# Mutating a minibinder against an oxidoreductase FAD/NAD(P)-binding domain

The target is an oxidoreductase FAD/NAD(P)-binding domain protein from Pseudomonadota.

Target sequence: MLGEADANRRYVLIATGTGVTPYRAMLPQLAAQMRARGVEAVLLYGARSESELLYGAEFEAFAAAHAGFRFVPCFSRGARAQPRAHDRLGYVQTVLPELTPDPSGDIAYLCGNPNMVDQSFEALKLAGLPIQHIRREKYVSSR

Starting binder: GLKVKKLTAEEIVKYGDKLSAKELGKVIFKVTPKEYERLSEKEQRRFDRIHMRMMEQRLRDLNQ

Computed backbone of the complex, before any changes:
Amino acid sequence: MLGEADANRRYVLIATGTGVTPYRAMLPQLAAQMRARGVEAVLLYGARSESELLYGAEFEAFAAAHAGFRFVPCFSRGARAQPRAHDRLGYVQTVLPELTPDPSGDIAYLCGNPNMVDQSFEALKLAGLPIQHIRREKYVSSR
Amino acid sequence: GLKVKKLTAEEIVKYGDKLSAKELGKVIFKVTPKEYERLSEKEQRRFDRIHMRMMEQRLRDLNQ
Repeated sequence: MLGEADANRRYVLIATGTGVTPYRAMLPQLAAQMRARGVEAVLLYGARSESELLYGAEFEAFAAAHAGFRFVPCFSRGARAQPRAHDRLGYVQTVLPELTPDPSGDIAYLCGNPNMVDQSFEALKLAGLPIQHIRREKYVSSR
Repeated sequence: GLKVKKLTAEEIVKYGDKLSAKELGKVIFKVTPKEYERLSEKEQRRFDRIHMRMMEQRLRDLNQ
């Protein structure tokens, strides 16, 4: 999934719904890339509420174990019962500018509902990322 | 020609490893978090791996 010849400084992983499942599967490769070349990663994961946030505890644990990995859950229907400092309110595409996308250092992955993918893709293009560094998959979802 | 396939979470788990690279590039699925959570943990791990292969295949197709 992650390219062996990738030379980026940061992976920006963006998901909604079950679009997060490839990123969970990537975590061992990501850890290896972090050890091998010091790449960073941020996961922006949108859900309506905590009950729809797949693998939340697993991503929290991975972030605690790997200083170069940030987990940013984005809740569109309001804060979770025990809010964390890294939580955001709103849609991932609205939060994305806070990451300051870097056209020379970022490779982005987009996986989720079509509106999120299309809007995030356009935002990353406008930020200057080359199209080959915006890796995307759309699927039909409840959103 | 190869048809676009729409697969459920259960079909992905059951048949996804049997899909060729060409078929993986054309699969569409409708899966909600609730449907996914009904899968066993072992089935979820299989789904995750197959979904990763689908995304990888789409990246290969974009580079053609």

All structures and effects described here are computed, and none was measured by experiment.

## 1. D48F

What does D48F, in the binder's fourth helix, do? Predicted affinity decreases. Asp48 forms a salt bridge with target Arg24, hydrogen-bonds to target Tyr55 and rests against target Thr21. Phenylalanine can supply neither the charge nor the hydrogen bond, and the model cannot place the variant reliably. The starting binder remains the working design.

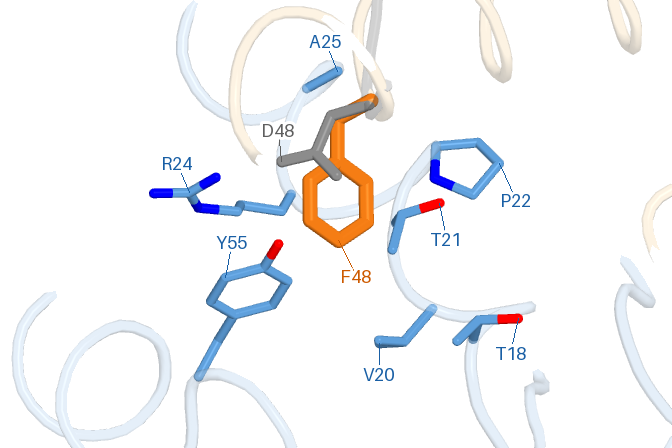
D48F laid onto the earlier pose near target Thr21, Arg24 and Tyr55, with the old side chain gray, the new one orange and target residues blue. The close-ups each come from a single predicted structure, whose polar contacts are dashed; a bond that most other predictions lack is treated as absent in the text.

## 2. D48N

How does D48N compare? It too is expected to reduce affinity, and its pose is uncertain. Asparagine keeps aspartate's size and can still hydrogen-bond, but it is neutral, which suggests that the charge pairing with target Arg24 matters. Asp48 stays.

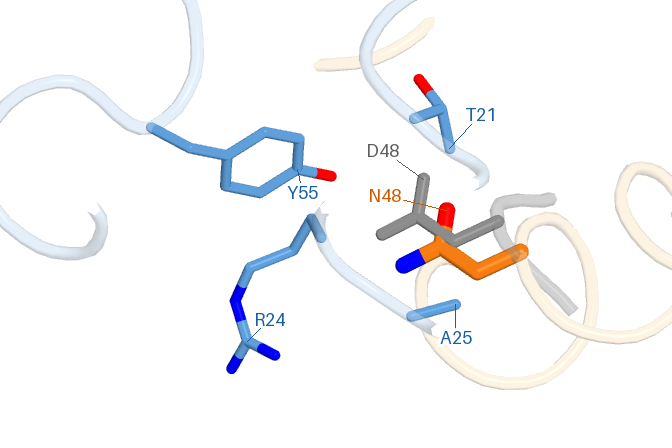
D48N beside target Thr21, Arg24 and Tyr55.

## 3. V31Y/R45Y

What happens with V31Y/R45Y? The variant is less likely to bind, by the model, and is set aside. Binder Val31, in a loop, touches target Thr18 and makes a backbone hydrogen bond to it. Binder Arg45, in helix 4, pairs with target Glu58 but also lies near the like charge of target Arg24. With no dependable pose and both positions changed, neither tyrosine can be singled out.

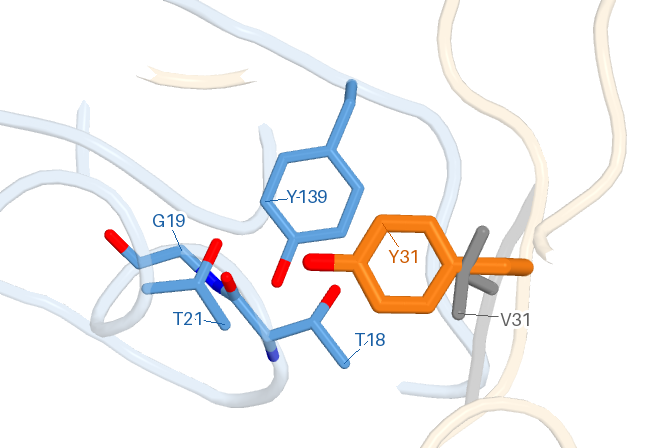
V31Y laid onto the earlier pose near target Thr18, Thr21 and Tyr139.

## 4. K22N

And K22N, in the binder's second helix? Predicted affinity increases greatly. Neither lysine nor asparagine makes a lasting contact with the target here, and elsewhere binder Met55 loses touch with target Tyr23. The contacts do not explain the result. K22N enters the working design.

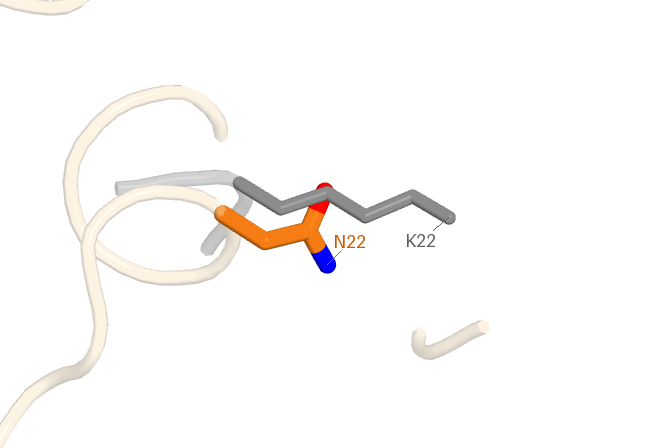
K22N, with no target residue close enough to be drawn.

## 5. R45I

What does R45I do in helix 4? It brings a predicted loss. Isoleucine removes the positive charge near target Arg24 but only grazes that residue. New contacts appear elsewhere, from binder Lys30 and Thr32 to target Val140 and Ser142, without rescuing the variant. The short, branched side chain may suit this spot poorly, and Arg45 is retained.

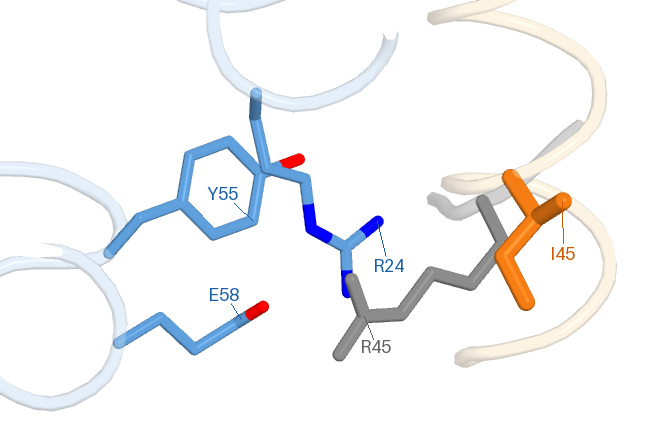
R45I near target Arg24, Tyr55 and Glu58.

## 6. F29L/D48K

How does F29L/D48K fare? Predicted affinity is far lower, and the working design is unchanged. Binder Phe29, in strand 2, only brushes target Tyr139 and Val140, whereas Asp48 holds target Arg24 and Tyr55. Lysine would turn a salt bridge into a meeting of positive charges, a plausible reason why no reliable pose emerges. A contribution from F29L cannot be excluded.

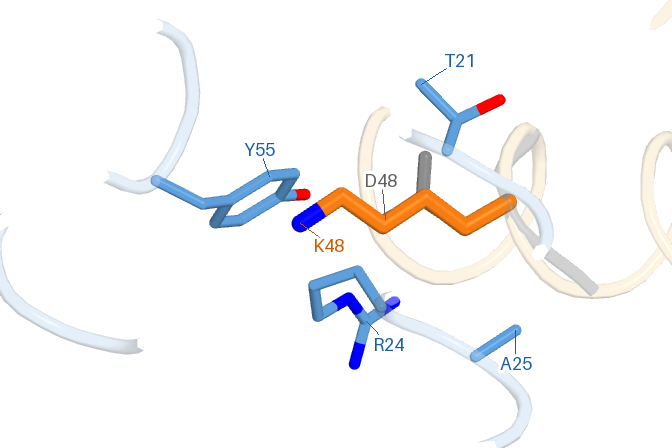
D48K laid onto the earlier pose near target Thr21, Arg24 and Tyr55.

## 7. I28F/F47Y

What comes of I28F/F47Y? The pair is expected to reduce affinity and is dropped. In binder strand 2, Ile28 lightly touches target Val140 and Ser142, while Phe28 just reaches target Thr18. In helix 4, Tyr47 lies against target Thr21 as Phe47 does. Binder Val31 loses its packing against Thr18, and binder Met54 picks up target Glu137. Disturbance around Thr18 may be the cost, but the two mutations cannot be separated.

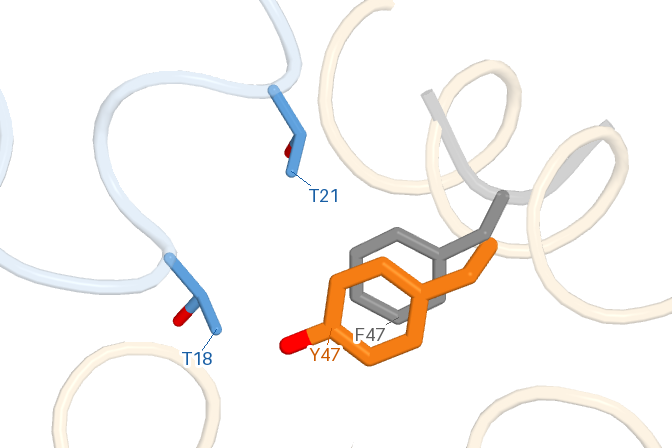
F47Y beside target Thr18 and Thr21.

## 8. Y36E/E37Q

What about Y36E/E37Q, in the binder's third helix? The result is a large predicted loss, with no trustworthy pose. Tyr36 nestles among target Thr18, Thr21, Leu54 and Tyr55, hydrogen-bonding to the last, and Glu37 leans on Leu54. Putting a carboxylate in place of a ring on this uncharged patch is the likelier problem, although neither mutation is tested alone. Both are discarded.

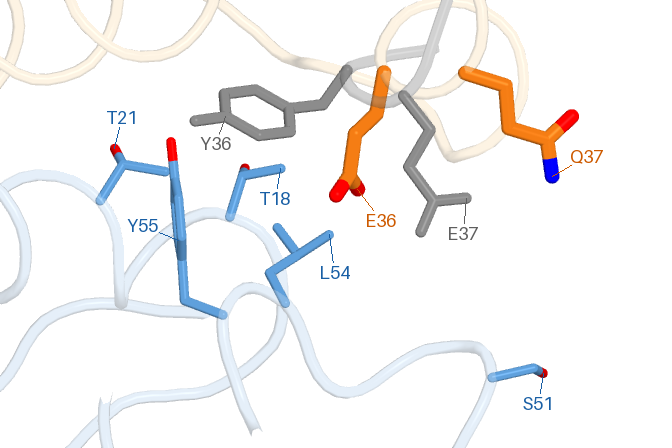
Y36E/E37Q laid onto the earlier pose near target Thr18, Thr21, Leu54 and Tyr55.

## 9. D48F

What does D48F do now that the binder carries Asn22? Predicted affinity decreases steeply. Again the mutation removes the side chain that bonds to target Arg24 and Tyr55, and again the binder cannot be placed with confidence. Asn22 does not appear to make those polar interactions dispensable, so Asp48 remains.

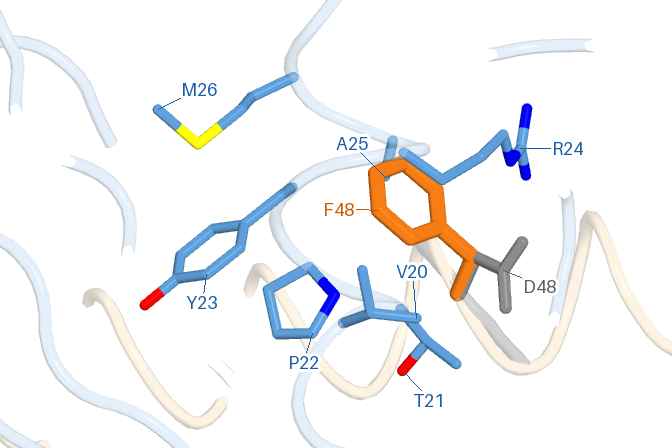
D48F laid onto the earlier pose near target Thr21, Pro22, Arg24 and Ala25.

## 10. R58Q

What is the effect of R58Q, toward the end of binder helix 4? Predicted affinity is higher. Arg58 forms a salt bridge with target Glu137; glutamine gives that up, settling against target Lys138 and hydrogen-bonding to its backbone. Binder Met55 also gains contact with target Arg136, while binder Pro33 loses target Leu54. A neutral amide may suit this stretch of mixed charges better than another positive group. R58Q is carried forward.

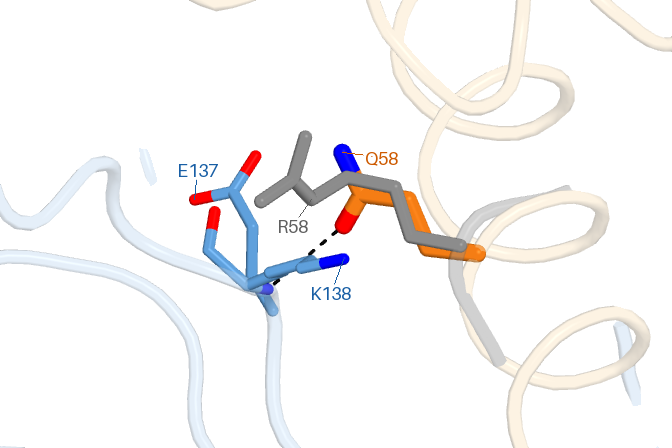
R58Q beside target Glu137 and Lys138.

## 11. E37K

How does the charge reversal E37K turn out in helix 3? It is expected to enhance affinity. Lysine keeps glutamate's contact with target Leu54 and adds a hydrogen bond to the backbone of target Ser51. Its long chain ends in a donor, which glutamate lacks, and that probably helps. Lys37 joins the working design.

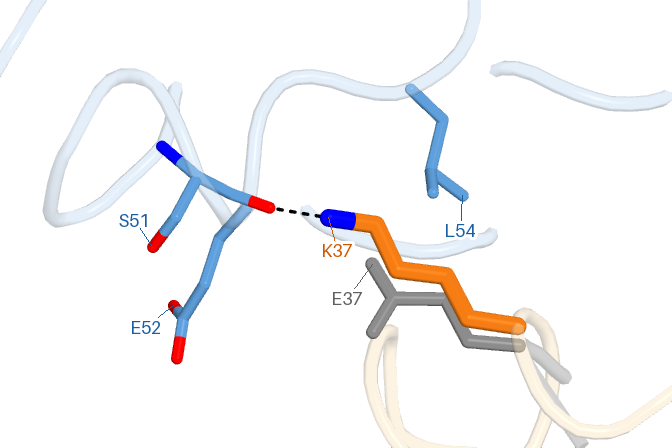
E37K near target Ser51, Glu52 and Leu54.

## 12. E56D

What follows from E56D, in helix 4? Predicted affinity is essentially unchanged. Both acids touch target Met1 and hydrogen-bond to its backbone, so the shorter side chain seems to do the same job. Binder Pro33 loses contact with target Glu52 at no evident cost. The working design keeps Glu56.

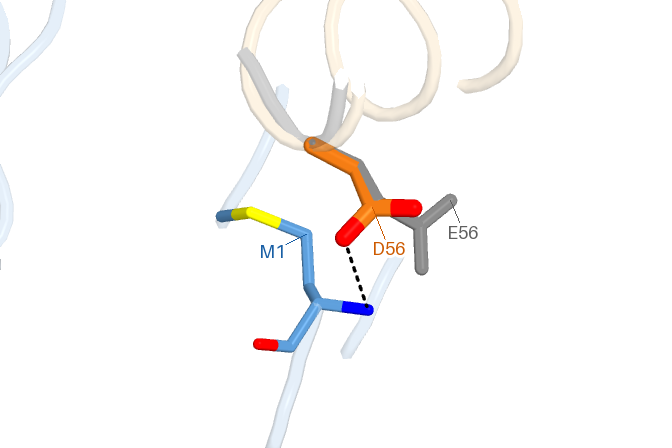
E56D beside target Met1.

## 13. Y36F/R45F

What does Y36F/R45F bring? The variant is more likely to bind, by the model. Binder Phe36 loses the hydrogen bond to target Tyr55 but still fits among target Thr18, Thr21, Leu54 and Tyr55, suggesting that the ring is what counts. Binder Phe45 lies against target Arg24 and Tyr55, giving up both the salt bridge to target Glu58 and the like charge beside Arg24. This trial alone cannot divide the credit, and both mutations are kept.

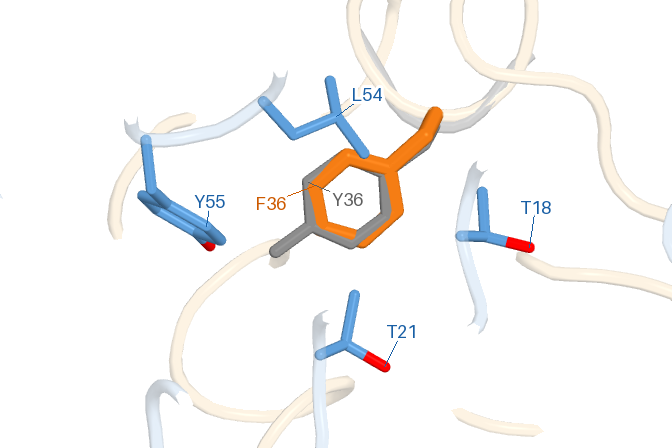
Y36F among target Thr18, Thr21, Leu54 and Tyr55.

## 14. F45R

What if F45R restores the binder's original arginine? Predicted affinity stays about level. The ring's contacts with target Arg24 and Tyr55 disappear, and a positive charge again sits near Arg24. Since this variant retains Phe36, the preceding predicted gain probably comes mainly from Y36F. Phe45 stays in the working design.

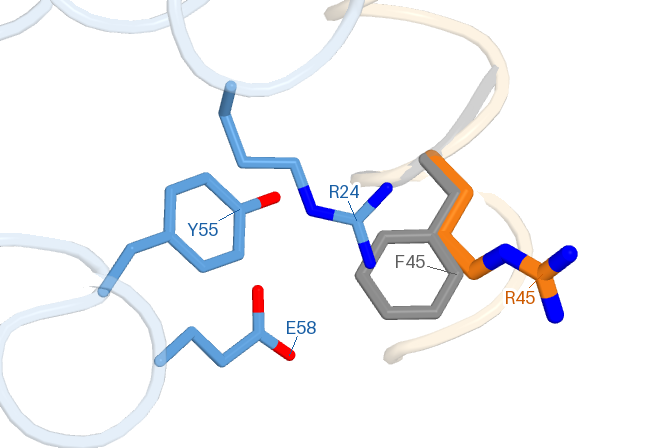
F45R near target Arg24, Tyr55 and Glu58.

## 15. F45R/D48F

And F45R/D48F together? The combination is expected to reduce affinity sharply and yields no reliable pose. Binder Phe45 and Asp48 both meet target Arg24 and Tyr55, but only the aspartate makes a salt bridge and a hydrogen bond there. Because F45R alone changes little, D48F is the likely cause. Neither mutation is adopted.

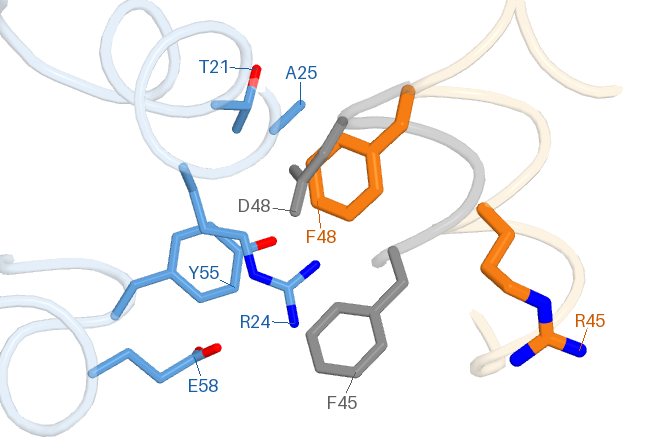
F45R/D48F near target Thr21, Arg24, Tyr55 and Glu58.

## 16. E56F

What does E56F do in helix 4? There is no clear predicted gain or loss. Phenylalanine forfeits the hydrogen bond to the backbone of target Met1 but spreads across target Met1, Leu2, Met26 and Tyr109. Meanwhile binder Met52 and Met55 lose contact with Met1, and Met55 also leaves target Cys111. The new packing may simply offset what is lost, and Glu56 is retained.

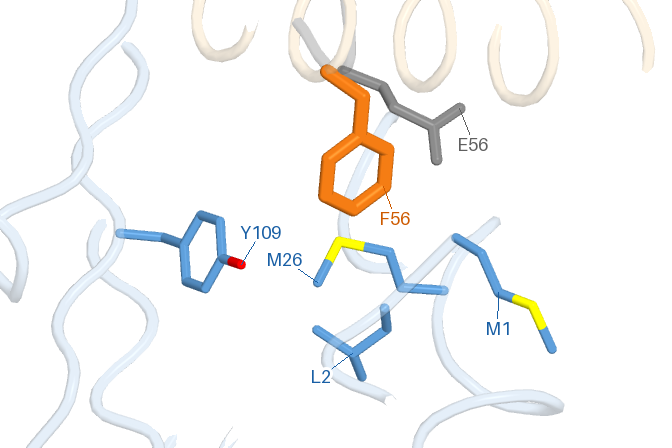
E56F among target Met1, Leu2, Met26 and Tyr109.

## What the predictions favor

The best design carries K22N/Y36F/E37K/R45F/R58Q. Its modelled interface is confident, and its predicted affinity is far higher than that of the starting binder.

Final binder: GLKVKKLTAEEIVKYGDKLSANELGKVIFKVTPKEFKRLSEKEQFRFDRIHMRMMEQQLRDLNQ

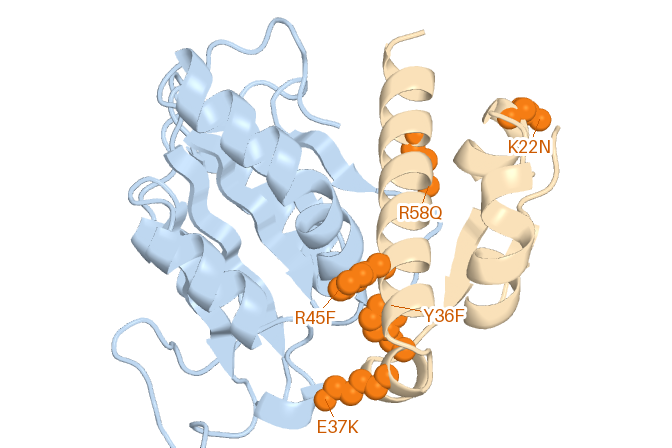
The final complex, with the target pale blue, the binder pale orange and side chains that differ from the start as orange spheres.

The predictions most consistently favor aspartate at binder position 48, pairing with target Arg24 and hydrogen-bonding to target Tyr55. Nearby, position 36 appears to need an aromatic ring against target Thr18, Thr21, Leu54 and Tyr55, with phenylalanine probably preferable to tyrosine. Side chains that bond to the target's backbone are also favored: Lys37 to target Ser51 and Gln58 to target Lys138. Asn22 gives a large predicted gain that its contacts leave unexplained.

In the modelled complex, binder Val31 holds target Thr18, binder Phe47 and His51 meet target Thr21, and binder Met52 and Met55 cover the surface around target Pro22. None of these is varied alone, so their ideal side chains are unknown. Position 56 accepts glutamate, aspartate or phenylalanine, and position 45 accepts arginine or phenylalanine.

The predictions argue against removing the negative charge at binder position 48 and against isoleucine at 45. More tentatively, since these changes are tried only in pairs, they discourage an acid at 36 and bulky rings at 28 or 31.